User: My target is the ATP-binding subunit of an ATP-dependent Clp protease from Gammaproteobacteria, possibly just one domain of it. The site is mostly helical.

Target sequence: MKTVLIIKGLRQKYEAHHDVRYTNKAIQAAVDLSVKYITDRHLPDKAIDVIDEAGAKTRLIAPSKRKKTINVSDIESVVAKIARIPEKNGF

Starting nanobody: QVQLQESGGGLVQAGGSLRLSCAVSGITVNSYNMYWYRQAPGKQRELVAIIFSDGDTIYADSAKGRFTISRDNTKNTVYLQMDNLKPEDTAVYYCNAKRRLVSYWGQGTQVTVSS

Folding the sequences together gives this model.
């Protein structure tokens, strides 16, 4: 089963669970960057973990101005932390 | 089988300190986002603190500057250090582990702060 199909099937559940939206590019980045930089886990799990963590981190960062949209930069930040990559270079 | 067991609650005078522990089995604490919640009588359960799997922490406004969440991965335990306690901190405190769509709860520990 392709990872993209699994993530597409779960996307709406995580959007509802975290009360956020993910851009299409953010979903693709979660797959691509987890493959490239998270080497101690396997797909689909590592991409799911990235998506979940990005959503979870929005809940309390902006109390009255809660972020509703997860973009590529949010995914990059999560992956960088997991892989311990400096964020100034991005990906 | 996953179990979260809180301890360290009790009666303390205002201005005092307590350290809550959440002993975890069946999962590893560094693979989950770990939460402390509290619920006072007649109130809704409210978030107190989060330690994310990557070590980042976030605190509710009511806890900032007084409470510290931490974890010990070798003991598989999460802590809540509570300093300068106030009567309004009186509540049952719950440990919670979340990853993906899965959530595990402890049974809670009572903290009572006397004026």
């Amino acid at each position: 089963m392709k990872t993209v199909l699994i993530i597409k099937g779960l996307r709406q559940k995580y959007e509802a669970h975290h009360d956020v939206r993910y851009t299409n590019k953010a979903i693709q980045a979660a797959v691509d960057l987890s493959v490239k930089y998270i080497t101690d886990r396997h797909l689909p799990d590592k991409a799911i973990d990235v998506i979940d963590e990005a959503g979870a981190k929005t809940r309390l960062i902006a109390p009255s101005k809660r972020k509703k949209t997860i973009n590529v930069s949010d995914i990059e930040s999560v992956v960088a932390k997991i892989a311990r990559i400096p964020e100034k270079n991005g990906f | 089988q996953v179990q979260l067991q809180e301890s360290g609650g009790g009666l303390v005078q205002a201005g005092g300190s307590l350290r809550l522990s959440c002993a975890v089995s069946g999962i590893t604490v560094n693979s989950y986002n770990m939460y402390w919640y509290r619920q006072a009588p007649g109130k809704q359960r409210e978030l107190v603190a989060i330690i994310f799997s990557d070590g980042d922490t976030i605190y509710a406004d009511s806890a900032k500057g007084r409470f510290t969440i931490s974890r010990d991965n070798t003991k598989n335990t999460v802590y809540l250090q509570m300093d300068n306690l106030k009567p309004e901190d009186t509540a049952v405190y719950y440990c919670n582990a979340k990853r993906r769509l899965v959530s595990y709860w402890g049974q809670g520990t009572q903290v009572t702060v006397s004026s």

How do they meet?

Reply: The nanobody's CDR3 reaches the target's Tyr14, His17 and an acidic patch of Asp45, Asp49 and Asp52. CDR2 faces the target's Glu53, Lys57, Leu60 and Lys81. Numbering is sequential along each chain, not by an antibody scheme. All structures and binding outcomes here are computed predictions, not measurements.

User: The first swap is isoleucine 50 to valine, in CDR2, where the isoleucine rests on the target's Leu60. Does it make a better predicted binder?

Reply: Yes, a far better one, and it becomes the working design. Val50 only grazes Leu60. The smaller side chain may ease crowding, though the contacts don't explain so large a gain.

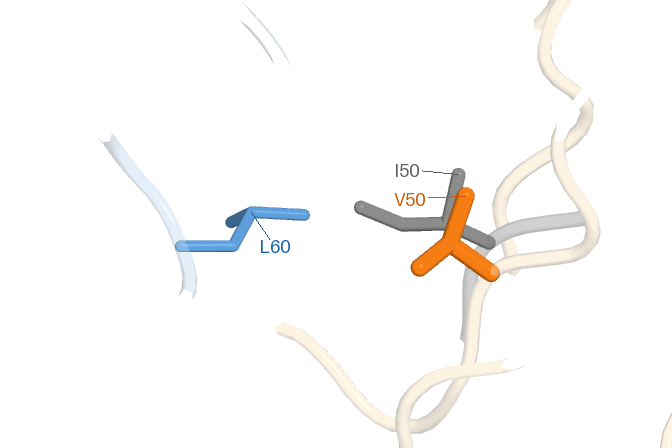
Isoleucine 50 to valine beside target Leu60, with the old side chain gray, the new one orange and the target's residues blue. Each close-up shows one of several predicted models, with close polar atoms joined by dashes; the description keeps to bonds found in a majority of the models.

User: Next come phenylalanine 52 to tyrosine and aspartate 56 to glutamate, in CDR2. The ring touches the target's Glu53, Ala56, Lys57 and Leu60, and the aspartate pairs with Lys57 and Lys81. Is predicted binding gained or reduced?

Reply: Reduced, so neither is kept. Glu56 retains both salt bridges but stops packing against those lysines, Tyr52 loses the target's Ala56, and the binder's Ile58 leaves Leu60. Looser packing may be responsible, through either swap.

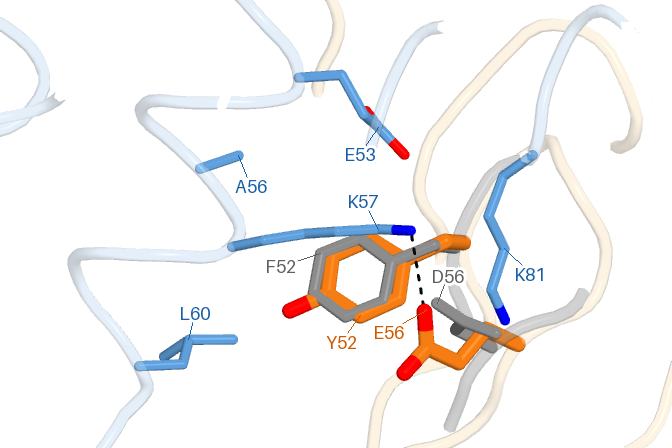
Phenylalanine 52 to tyrosine and aspartate 56 to glutamate, near target Ala56, Lys57 and Lys81.

User: Take phenylalanine 52 to leucine with arginine 100 to glutamine. That CDR3 arginine forms salt bridges with the target's Asp45 and Asp49 and lies against Tyr14, Ile48 and Asp52. Is the pair predicted to strengthen or weaken binding?

Reply: To weaken it greatly. No reliable complex emerges, so new contacts are unknown. Losing the positive charge at the acidic patch is a plausible cause, but the ring disappears too.

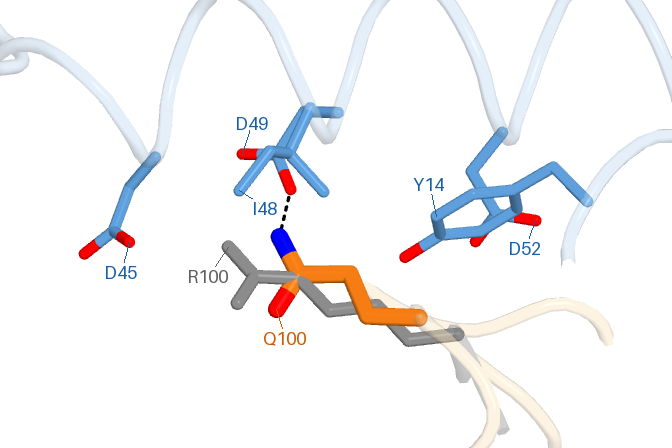
Arginine 100 to glutamine, near target Tyr14, Asp45 and Asp49.

User: What is the expected effect of phenylalanine 52 to tyrosine with aspartate 54 to tyrosine? The CDR2 aspartate pairs with the target's Lys57 and touches Lys81, close to the like-charged Glu53.

Reply: It is expected to enhance binding, and both swaps join the working design. Tyr54 lies against the target's Glu53, Lys81 and Ile82, and Tyr52 against Lys57 and Leu60. The binder's Ser53 gains a hydrogen bond to Glu53, its Tyr35 replaces Ile58 on Leu60, and its Asp56 loses the Lys57 bridge. Trading charge repulsion for aromatic packing probably helps, though neither swap is isolated.

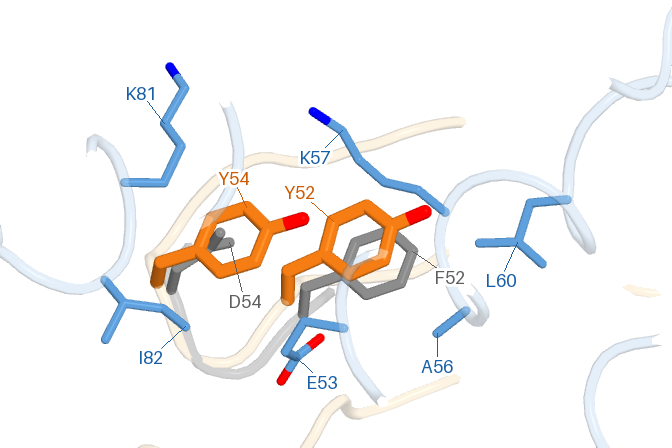
Aspartate 54 to tyrosine and phenylalanine 52 to tyrosine, near target Glu53, Lys57, Lys81 and Ile82.

User: Tyrosine 35 to isoleucine changes that CDR1 contact with the target's Leu60. Is it predicted to bind worse than the working design?

Reply: No, about the same, and it is not adopted. Ile35 makes no lasting contact, but the binder's Ile58 returns to Leu60, perhaps compensating.

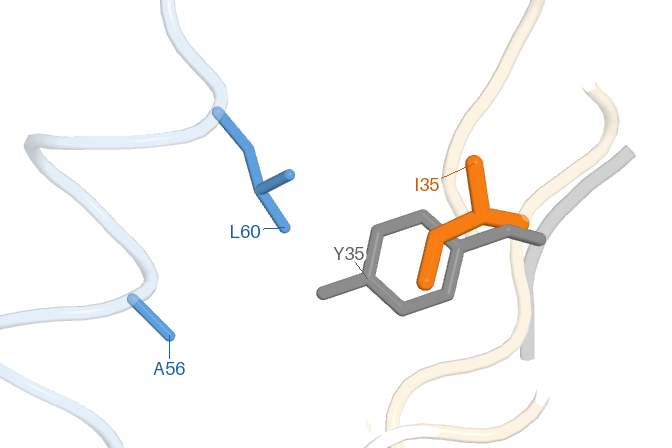
Tyrosine 35 to isoleucine, near target Ala56 and Leu60.

User: The binder's Ser53 hydrogen-bonds to the target's Glu53, and its CDR3 Arg99 pairs with Asp49. Do serine 53 to alanine and arginine 99 to serine make a better binder?

Reply: No, a far worse one is predicted, with no dependable placement. Both swaps remove groups that engage target acids, so either could be responsible.

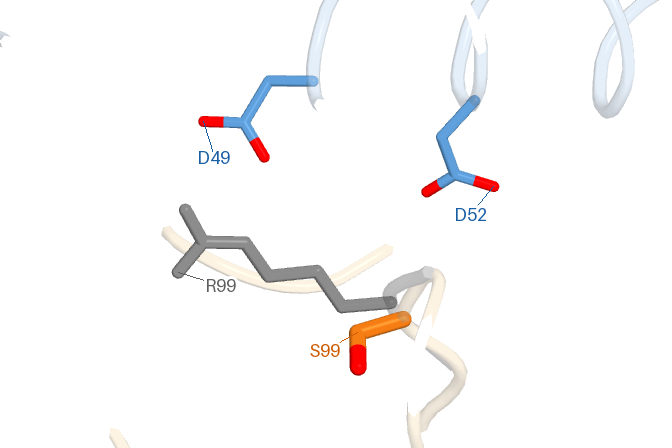
Arginine 99 to serine, overlaid on the earlier pose near target Asp49 and Asp52.

User: Now arginine 100 to lysine, at the acidic patch, and leucine 101 to proline, where the leucine touches the target's Tyr14 and His17. Is modelled binding gained or reduced?

Reply: Sharply reduced, and the arrangement becomes uncertain. Lysine keeps the charge but lacks arginine's broad hydrogen-bonding tip. Proline may distort the neighbouring backbone, which bonds to the target's His17 and Asp52.

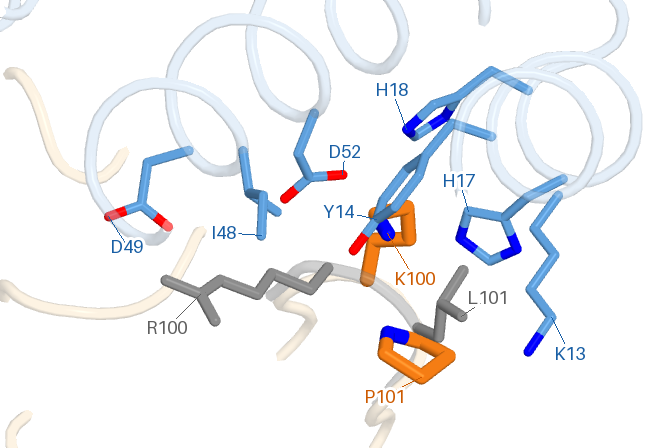
Arginine 100 to lysine and leucine 101 to proline, overlaid on the earlier pose near target Tyr14, His17 and Asp49.

User: Are tyrosine 52 to leucine and tyrosine 54 to aspartate predicted to strengthen or weaken binding? These rings cover the target's Glu53, Lys57, Leu60, Lys81 and Ile82.

Reply: To weaken it severely, leaving no trustworthy complex. Only Leu52 separates this variant from the first round's design, which suggests that leucine is a poor substitute for a ring there.

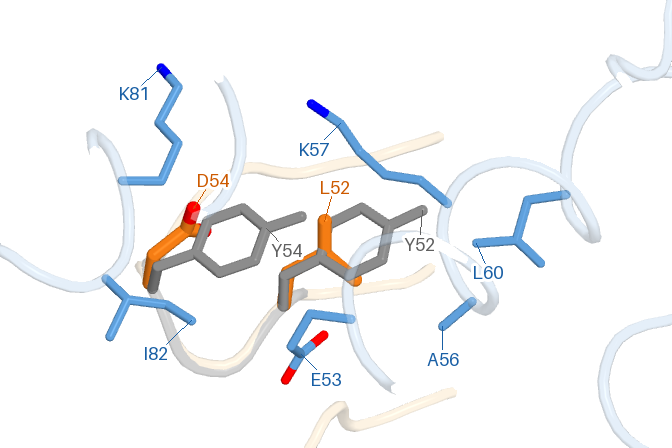
Tyrosine 52 to leucine and tyrosine 54 to aspartate, overlaid on the earlier pose near target Glu53, Lys57 and Lys81.

User: Briefly, what is expected from tyrosine 52 to glutamate alone, replacing the ring on the target's Lys57 and Leu60?

Reply: It is expected to diminish binding greatly. Glu52 forms a salt bridge with Lys57 but sits near the target's Glu53, and the binder's Tyr35 loses Leu60. Repulsion and lost packing probably outweigh the bridge.

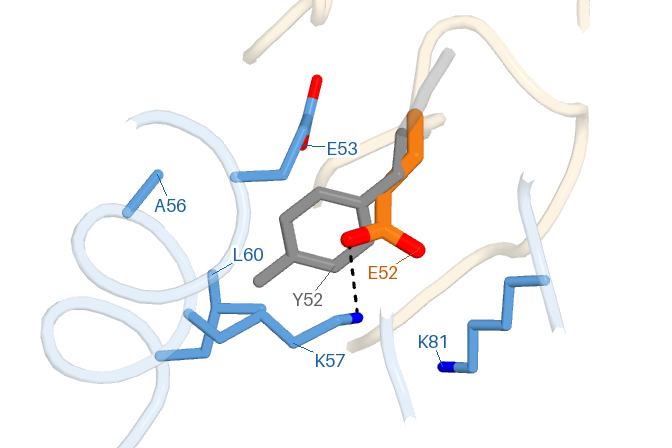
Tyrosine 52 to glutamate, near target Glu53, Lys57 and Leu60.

User: Asparagine 33 to tyrosine replaces a CDR1 hydrogen-bond partner of the target's Glu53. Is it worse than the working design?

Reply: Yes, predicted binding is far worse, and the nanobody has no convincing position. The bulky ring may not fit where the small amide bonds.

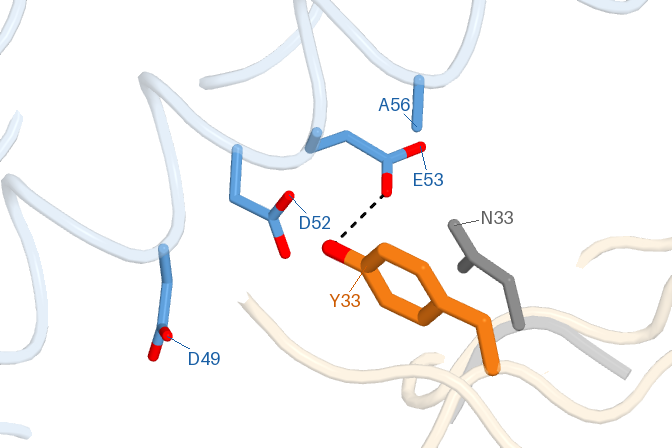
Asparagine 33 to tyrosine, near target Asp49, Asp52 and Glu53.

User: Do serine 53 to valine and aspartate 56 to glutamate improve the binder? The serine bonds to the target's Glu53, and the aspartate touches and pairs with Lys81.

Reply: No, the prediction is much worse. Val53 touches Glu53 without a hydrogen bond, Glu56 bridges the target's Lys57 and Lys81, and the binder's Tyr35 leaves Leu60. The missing hydroxyl may matter, though Glu56 has now featured in two setbacks.

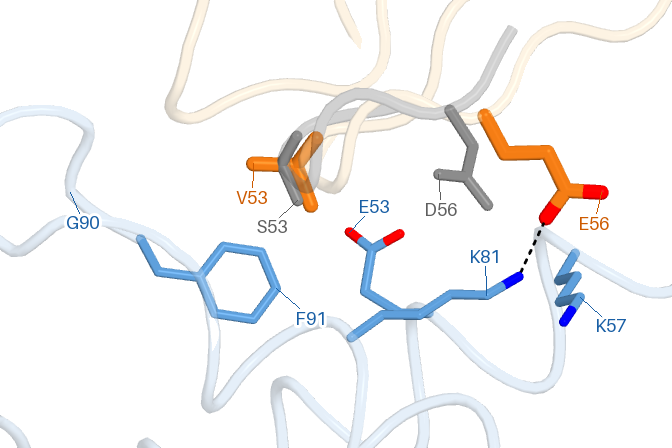
Serine 53 to valine and aspartate 56 to glutamate, near target Glu53, Lys57 and Lys81.

User: Consider tyrosine 54 to aspartate with arginine 100 to asparagine. The ring meets the target's Glu53, Lys81 and Ile82, and the arginine its acidic patch. Is computed binding gained or reduced?

Reply: Heavily reduced, with no reliable contacts to read. Earlier designs dock with Asp54, so losing the arginine is the likelier disruption, although both may contribute.

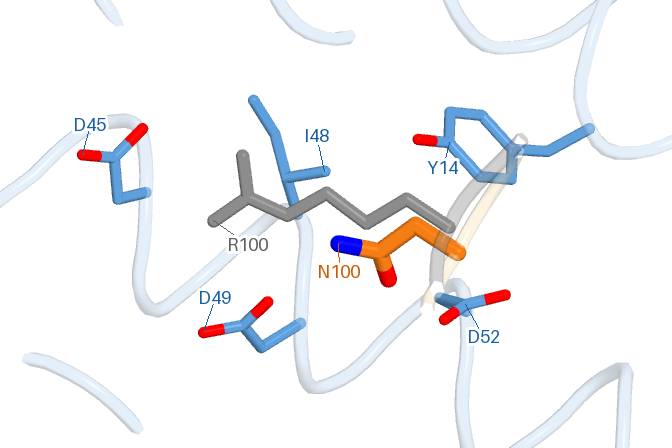
Arginine 100 to asparagine, overlaid on the earlier pose near target Asp45, Asp49 and Asp52.

User: This round pairs tyrosine 35 to isoleucine with isoleucine 58 to glycine. The tyrosine touches the target's Leu60, while the CDR2 isoleucine has no stable contact. Is binding predicted to strengthen or weaken?

Reply: To strengthen, and both swaps enter the working design. Ile35 now rests on Leu60, and Gly58 brushes the target's Ile61. The binder's Val50 gains Ile61, and its Tyr52 gains Ala56. Since Ile35 alone changes little, removing bulk at 58 may let this face settle closer, possibly with Ile35's help.

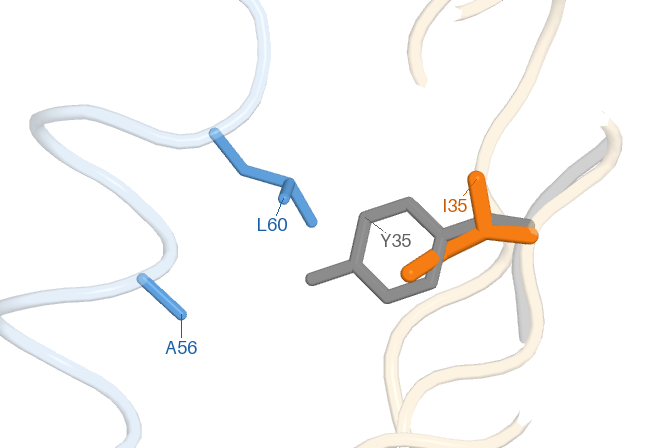
Tyrosine 35 to isoleucine, beside target Ala56 and Leu60.

User: What is the expected effect of tyrosine 52 to phenylalanine, where the ring now touches the target's Ala56 and Lys57?

Reply: Binding is expected to diminish, so tyrosine stays. Phe52 keeps both contacts and adds the target's Leu60, but the binder's Ile35 loses Leu60 and its Val50 loses Ile61. Tyrosine may suit its neighbours' packing better.

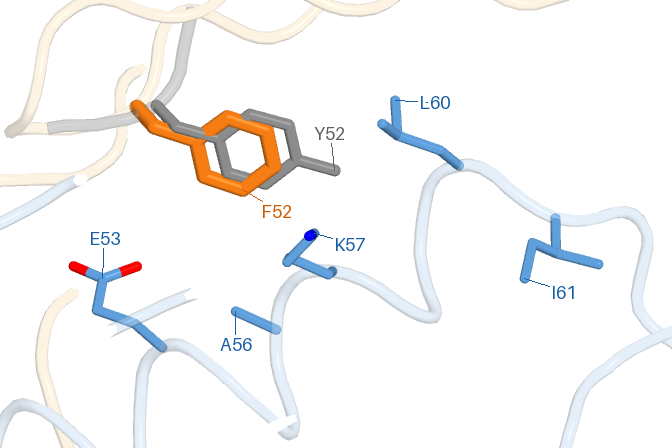
Tyrosine 52 to phenylalanine, near target Ala56, Lys57, Leu60 and Ile61.

User: In CDR3, take lysine 98 to arginine and arginine 100 to serine. The lysine touches the target's Leu60, and the arginine still occupies the acidic patch. Is this worse than the working design?

Reply: Yes, far worse in the prediction, without a credible complex. That fits every other replacement of Arg100, though Arg98's share is unknown.

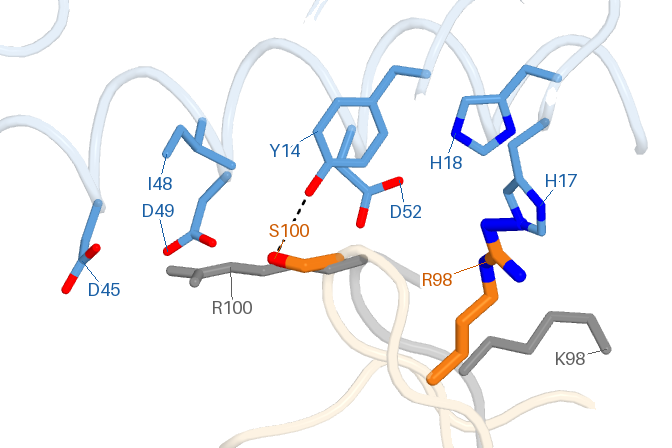
Lysine 98 to arginine and arginine 100 to serine, near target Tyr14, Asp45 and Asp49.

User: Do arginine 99 to proline and leucine 101 to methionine make a better binder? The arginine pairs with the target's Asp49, and the leucine touches Lys13, Tyr14 and His17.

Reply: No, predicted binding is far poorer and the placement unclear. Proline removes a charge and may bend CDR3 unfavorably, but methionine's effect can't be separated.

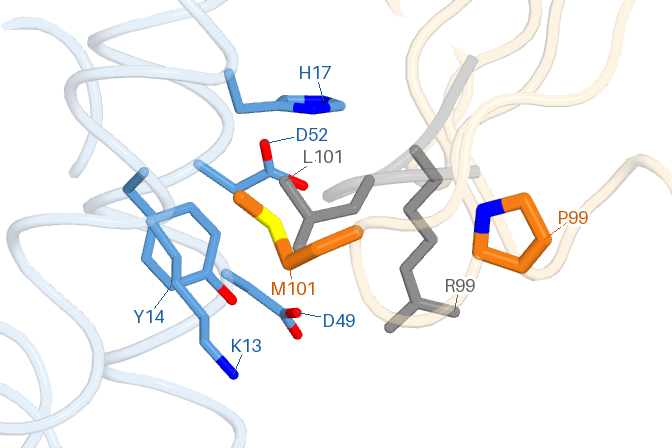
Arginine 99 to proline and leucine 101 to methionine, near target Tyr14, His17 and Asp49.

User: Which design is best overall?

Reply: The one carrying Ile35, Val50, Tyr52, Tyr54 and Gly58. It is predicted to bind far better than the start, with a confidently modelled interface.

Its sequence: QVQLQESGGGLVQAGGSLRLSCAVSGITVNSYNMIWYRQAPGKQRELVAVIYSYGDTGYADSAKGRFTISRDNTKNTVYLQMDNLKPEDTAVYYCNAKRRLVSYWGQGTQVTVSS

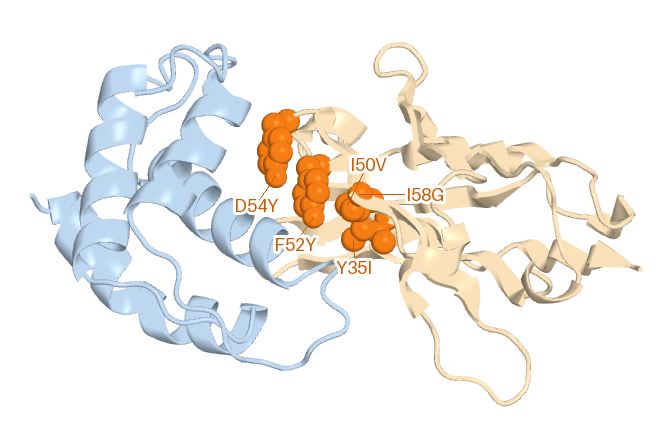
The final complex, target pale blue and binder pale orange, with side chains that differ from the start as orange spheres.

User: What does this target want from a binder?

Reply: At the target's acidic patch, the predictions favor the binder's Arg99 and Arg100, with Leu101 against the target's Tyr14 and His17. Every variant altering these fares far worse, though each carries two swaps.

Around the target's Glu53, they favor small hydrogen-bonding side chains at binder positions 33 and 53, tyrosines at 52 and 54, and Asp56 paired with the target's Lys81. Near the target's Leu60 and Ile61, they favor less bulk: Val50, and Ile35 together with Gly58.

They disfavor glutamate or leucine at binder position 52 and tyrosine at 33. On the less certain evidence of paired swaps, they also argue against glutamate at 56 and proline at 99 or 101.